Interviewer: How does a binder grip a site that combines charged helical side chains, a hydrophobic patch and the backbone of an exposed strand? The target is an Asp23/Gls24 family envelope stress response protein from Metamycoplasma salivarium.

Target sequence: MEIEKLNEILISTIKTIAGIVEIRTINDEKLIVEYVKNNKSVVNIKLGIVLLTNAYAKTIVEELHQQISYCLAKLNIKIKVLDVYIKGTR

Starting nanobody: QVQLVESGGGLVQAGGSLRLSCAASGSIENILAMGWYRQAPGKQRELVAAITDRGSKLYADSVKGRFTISRDNAKNTVYLQMNSLKPGDTAVYYCNLEKLEGGDLQEYWGQGTQVTVSS

Backbone model:
Amino acid sequence: MEIEKLNEILISTIKTIAGIVEIRTINDEKLIVEYVKNNKSVVNIKLGIVLLTNAYAKTIVEELHQQISYCLAKLNIKIKVLDVYIKGTR
Amino acid sequence: QVQLVESGGGLVQAGGSLRLSCAASGSIENILAMGWYRQAPGKQRELVAAITDRGSKLYADSVKGRFTISRDNAKNTVYLQMNSLKPGDTAVYYCNLEKLEGGDLQEYWGQGTQVTVSS
């Protein structure tokens, strides 16, 4: 699958998670996802999130991991790295 | 029934590095997450970094690119590698562990280790 299309699928999935109000890429990257070198069945995911005030970040990251894993399993893709950065709350 | 032993804190000059360790022992089955919080004088305790049972990592944006959390599953130990330290990183750093006990979420805290970054 083209990585840009995979990125769109992941962004759409993450947007469904209660408590997340904004999703951002990290550093100067265009995408939140990349294939692991020499293996299109495994990805690294790095993203920033803005949370609702009083949201519990660890619970949200667990839900995020679960939803992404479920989505990727349908494509026979596993997560190697999931790194989440809390950019703020509002 | 869970013990958390922290080590690695200390005094360091700005730009320096420290590595914190937190070893868990006791009833450590069904760990959901381990991580680090910090509290500076007059401020609320804040999440610095966490690593979940599945290996997901969570960071405060203020430490992005400078701090790295990792875990040694064989030792039930998490590490916080702190690079490019700034005076604003001065705080007591607390290890935190979350687990299920009989279907209930339980949190455990270490005693804290002081990190002081001098300019």
């Amino acid at each position: 699958m083209e990585i840009e299309k995979l990125n769109e699928i992941l962004i759409s999935t993450i947007k469904t998670i209660a408590g997340i109000v904004e999703i951002r890429t990290i550093n100067d990257e265009k995408l939140i996802v990349e294939y692991v070198k020499n293996n299109k069945s495994v990805v690294n995911i790095k993203l920033g999130i803005v949370l609702l005030t009083n949201a519990y970040a660890k619970t949200i990251v667990e839900e995020l991991h679960q939803q992404i894993s479920y989505c990727l399993a349908k494509l026979n893709i596993k997560i190697k790295v999931l790194d989440v950065y809390i950019k703020g709350t509002r | 029934q869970v013990q958390l032993v922290e080590s690695g804190g200390g005094l360091v000059q700005a730009g320096g590095s420290l590595r914190l360790s937190c070893a868990a022992s006791g009833s450590i089955e069904n760990i959901l997450a381990m991580g680090w919080y910090r509290q500076a004088p007059g401020k609320q305790r804040e999440l610095v970094a966490a690593i979940t049972d599945r290996g997901s990592k969570l960071y405060a944006d203020s430490v992005k690119g400078r701090f790295t959390i990792s875990r040694d599953n064989a030792k039930n130990t998490v590490y916080l590698q702190m690079n490019s330290l700034k005076p604003g990183d001065t705080a007591v750093y607390y290890c935190n562990l979350e687990k299920l006990e009989g279907g209930d979420l339980q949190e455990y805290w270490g005693q804290g280790t002081q990190v002081t970054v001098s300019s």

Designer: All structures and binding effects here are computed, not measured. Numbering is sequential along each chain, without an antibody scheme. The binder's K57, Y59 and D61 pair backbones with the target strand at L82, V84 and I86. Its Y37, A50, N96 and E98 surround target K58.

Interviewer: The first step is A33Q in CDR1, where alanine only grazes target K58. What happens?

Designer: Predicted affinity decreases sharply, and no reliable pose emerges. Glutamine may be too long for the space beside that lysine.

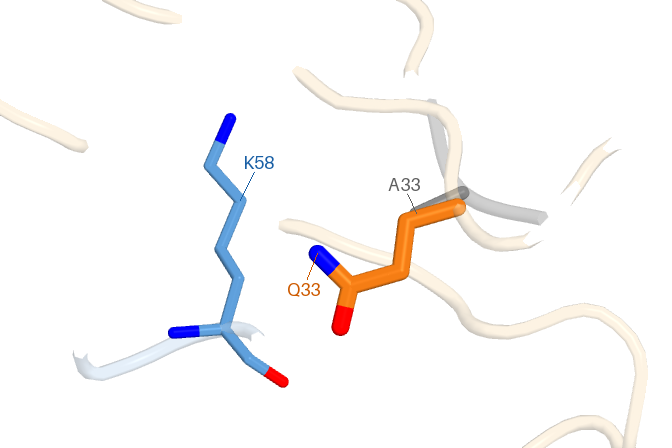
A33Q beside target K58, with the old side chain gray, the new one orange and target residues blue. Dashes in these pictures mark polar contacts in a single prediction; the discussion ignores those that don't recur across predictions.

Interviewer: And E98W in CDR3? The glutamate lies against target K58 and forms a salt bridge with it.

Designer: A large decrease in predicted affinity follows. The binder's placement is uncertain, but lost charge pairing and added bulk are plausible causes.

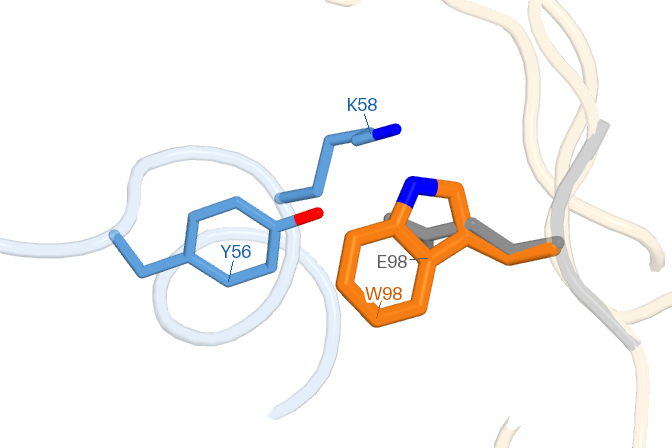
E98W laid onto the earlier pose, with target Y56 and K58.

Interviewer: What about R54N, at a CDR2 arginine resting on target H65?

Designer: Predicted affinity decreases. Without a dependable pose, I can only suggest that asparagine lacks the reach.

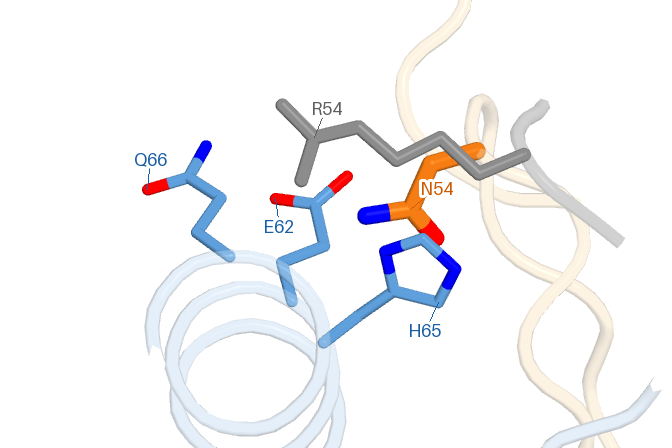
R54N with target E62, H65 and Q66.

Interviewer: A50K changes a CDR2 alanine nestled against target K58. How does it fare?

Designer: Predicted affinity falls steeply, and the complex is poorly defined. A second lysine probably crowds and repels the target's own.

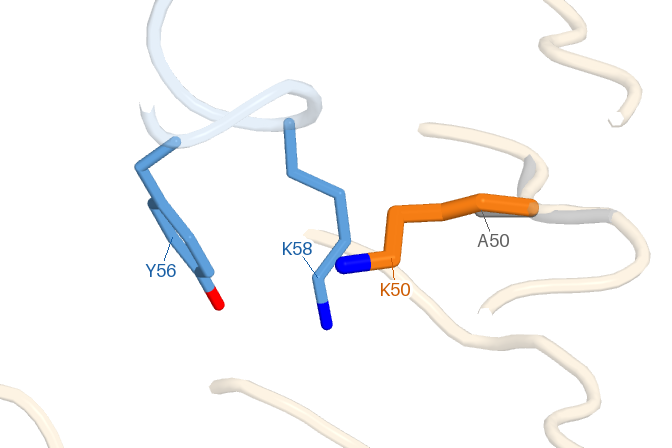
A50K laid onto the earlier pose, with target Y56 and K58.

Interviewer: And L58W in CDR2? The binder's leucine touches target A57, K58, V61, V84 and I86.

Designer: Predicted affinity decreases greatly, with no trustworthy pose. This largely hydrophobic hollow may be too small for tryptophan. The starting design remains the incumbent, our best so far.

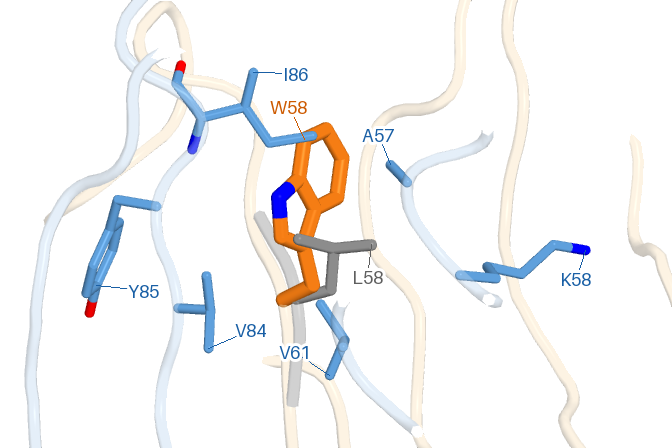
L58W laid onto the earlier pose, with target A57, K58, V61, V84, Y85 and I86.

Interviewer: D53K reverses a CDR2 charge that has no consistent target contact. Does it matter?

Designer: Predicted affinity increases, so the mutation stays. The lysine only brushes target E62, but binder R54 now rests against that glutamate. Replacing a negative charge probably makes the loop more welcome near an acidic residue.

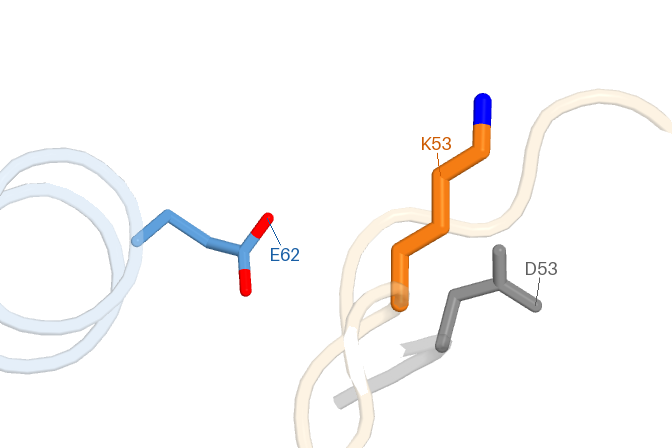
D53K with target E62.

Interviewer: What of K57R in CDR2, where the backbone pairs with target L82 and V84?

Designer: This becomes the incumbent, as predicted affinity increases. Arginine keeps the pairing and adds a salt bridge to target D83, which may secure the strand. Binder R54 also gains a hydrogen bond to target Q66, while binder L58 loses contact with V84 and I86.

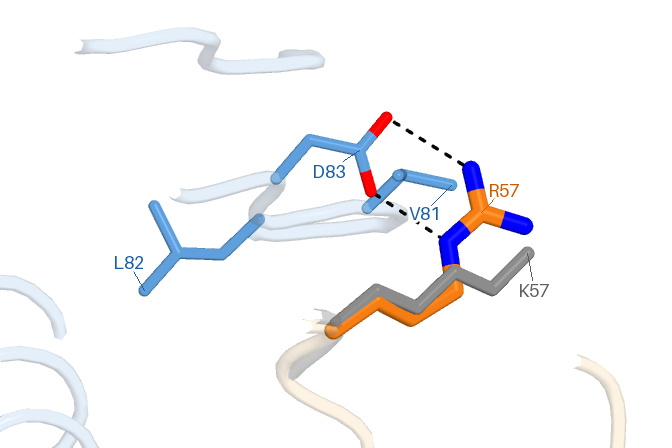
K57R with target V81, L82 and D83.

Interviewer: L105K alters a CDR3 leucine with no stable contact. What follows?

Designer: An increase in predicted affinity, and it is carried forward. The lysine merely skims target Y56 and T59. However, binder E98 now touches and hydrogen-bonds to Y56, and binder Y37 leans on target K58 as A33 loses contact with it. The benefit may be indirect.

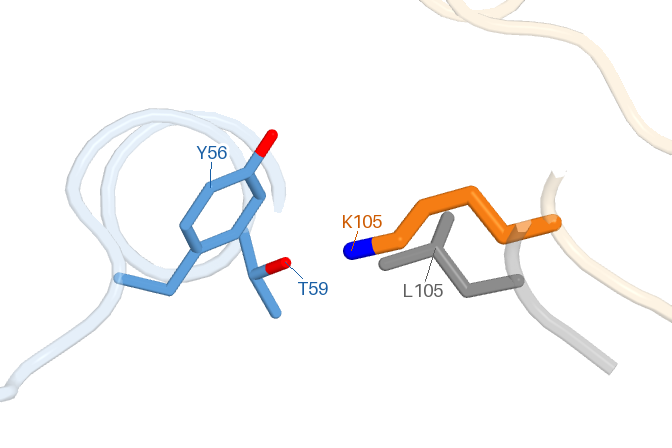
L105K with target Y56 and T59.

Interviewer: And T52S in CDR2? The threonine sits against target E62 and hydrogen-bonds to it.

Designer: Predicted affinity decreases sharply. Serine holds no lasting contact, and binder E98 loses its packing against target K58. Threonine's methyl group probably both packs and orients the hydroxyl.

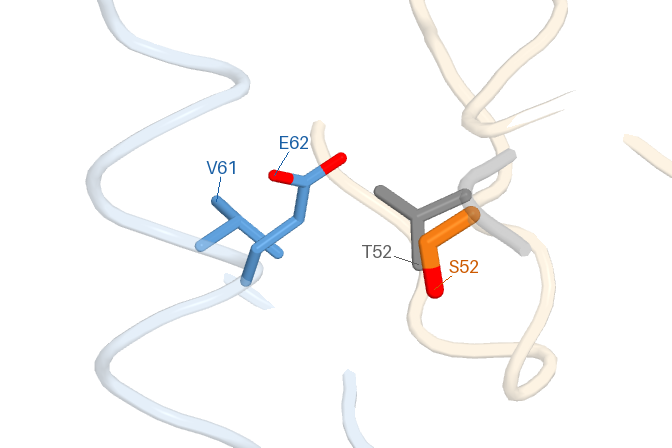
T52S with target V61 and E62.

Interviewer: What does E98W do in this incumbent, where the glutamate engages target Y56 as well as K58?

Designer: Again, predicted affinity drops a long way. Tryptophan lies against target K58 and T59, but the salt bridge and Y56 contacts vanish, and binder Y37 lets go of K58. A new salt bridge from binder E107 to K58 apparently cannot compensate.

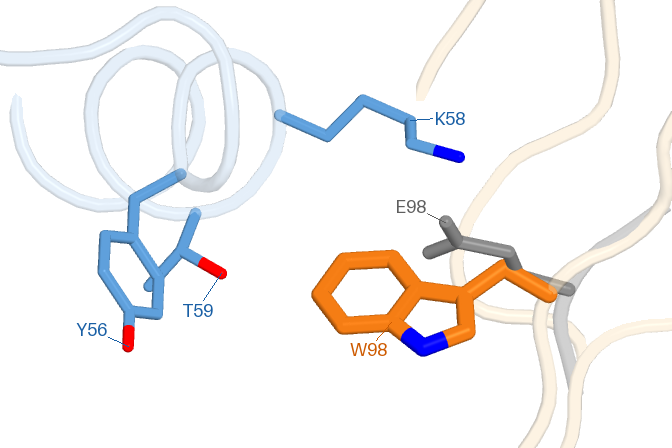
E98W with target Y56, K58 and T59.

Interviewer: R57G and L58I come together. The arginine holds the target strand, including D83, and the leucine touches target K58 and V61. What is the result?

Designer: Predicted affinity decreases heavily. Neither new residue keeps a steady contact, and contacts with target K58 and E62 are lost elsewhere. Glycine may loosen the paired strand, or isoleucine's branching may fit poorly; this step cannot separate them.

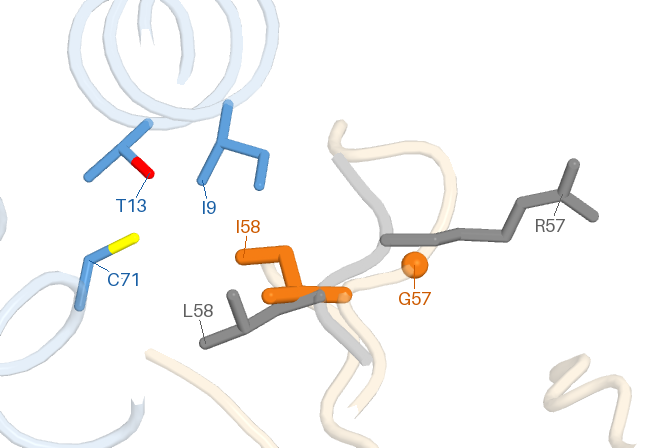
R57G and L58I, with the old binder laid onto the new pose and target I9, T13 and C71 drawn.

Interviewer: How about R57N alone, replacing that same partner of target D83?

Designer: Predicted affinity is essentially unchanged, so arginine stays. Asparagine preserves the backbone pairing and hydrogen-bonds to D83, suggesting that a neutral polar contact can stand in for the salt bridge.

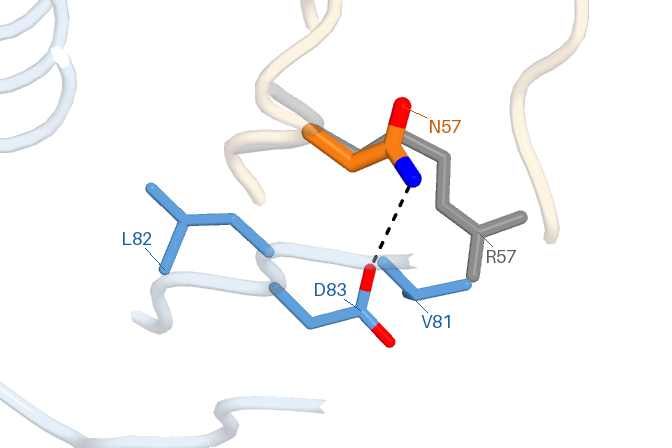
R57N with target V81, L82 and D83.

Interviewer: And R54Y? That arginine now lies across target E62, H65 and Q66, with a salt bridge to E62.

Designer: It decreases predicted affinity. Tyrosine touches the same residues but cannot form the salt bridge, so charge seems to matter alongside reach. Losses elsewhere include binder E98's hydrogen bond to target Y56.

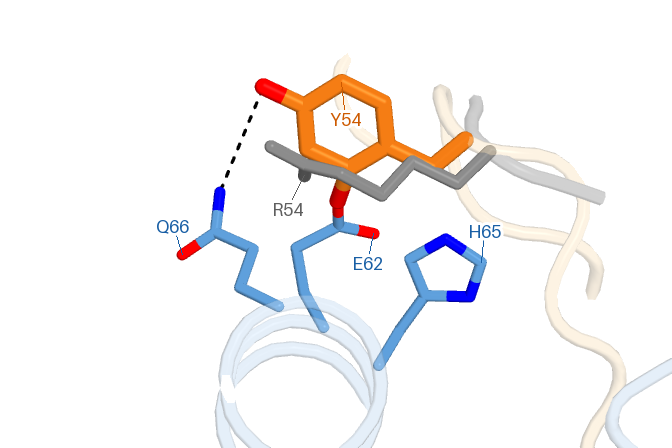
R54Y with target E62, H65 and Q66.

Interviewer: What about T52R, at the threonine bonded to target E62?

Designer: The decrease in predicted affinity is large, and no convincing pose appears. Although its charge complements E62, arginine is probably too big for a spot that seems to need threonine's shape.

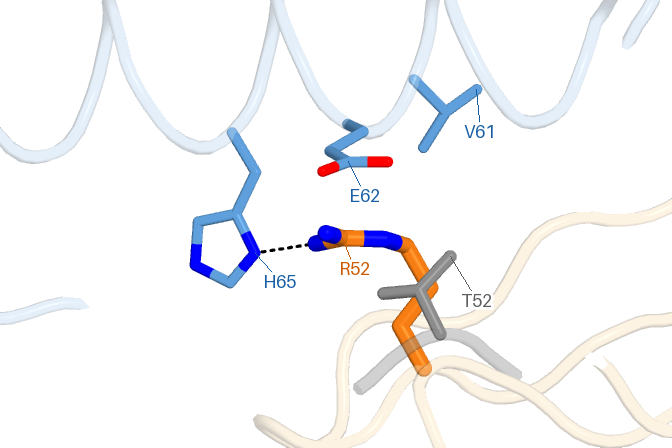
T52R with target V61, E62 and H65.

Interviewer: Next are A33N and S56G together. The alanine grazes target K58, while the CDR2 serine hydrogen-bonds to target H65 and touches L82. What happens?

Designer: Predicted affinity increases, and both join the incumbent. N33 lies against K58 and hydrogen-bonds to it, perhaps fitting where the longer glutamine cannot. G56 bonds to H65 through its backbone. Binder R57 and E98 lose packing against D83 and K58, respectively. Neither mutation can be credited alone.

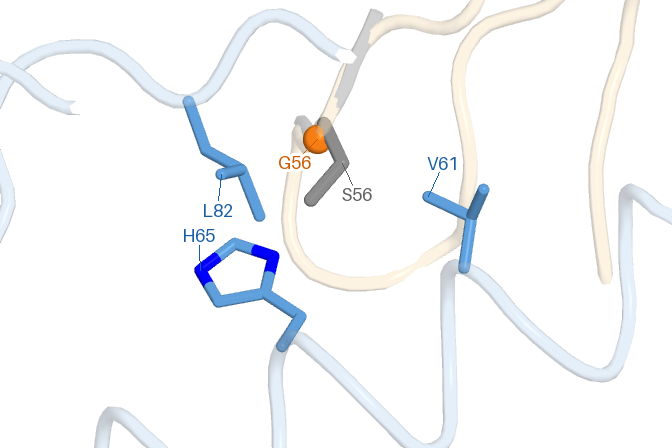
S56G with target V61, H65 and L82.

Interviewer: And N96W, at a CDR3 asparagine that hydrogen-bonds to target K58?

Designer: Predicted affinity decreases steeply. Tryptophan touches K58 without that bond, and binder N33 and A50 lose their hold on the lysine, though E107 gains a salt bridge to it. The ring probably disrupts a snug polar pocket.

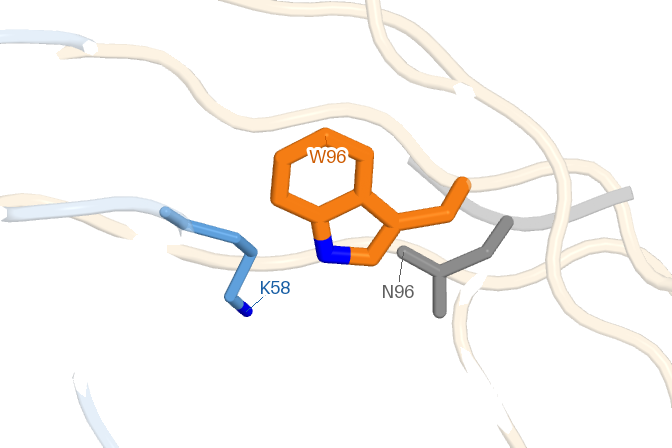
N96W with target K58.

Interviewer: Which design comes out best overall?

Designer: The one carrying A33N, D53K, S56G, K57R and L105K. Its predicted affinity is far above the start's, and its interface is modelled with confidence.

Final sequence: QVQLVESGGGLVQAGGSLRLSCAASGSIENILNMGWYRQAPGKQRELVAAITKRGGRLYADSVKGRFTISRDNAKNTVYLQMNSLKPGDTAVYYCNLEKLEGGDKQEYWGQGTQVTVSS

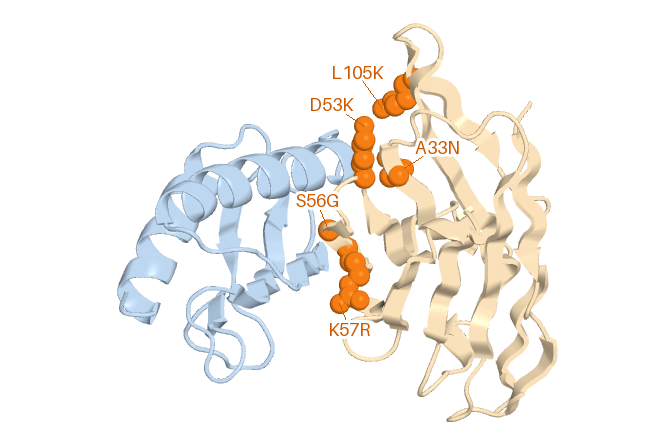
The final complex, with the target pale blue, the binder pale orange and side chains that differ from the start as orange spheres.

Interviewer: So what does this target want from a binder?

Designer: The predictions favor enclosing target K58 with hydrogen-bonding side chains at binder N33, Y37 and N96, plus a small A50. Nearby, they prefer glutamate at 98, which bonds to target Y56.

Along the target strand, they favor backbone pairing through binder positions 57, 59 and 61, with arginine or asparagine at 57 to engage D83 and leucine at 58 for the hydrophobic patch. Around target E62, they favor threonine at 52, lysine over aspartate at 53 and arginine at 54. At the rim, lysine beats leucine at 105.

They disfavor tryptophan at binder 58, 96 or 98, long side chains at 33, 50 or 52, trimming T52 to serine, and combining R57G with L58I.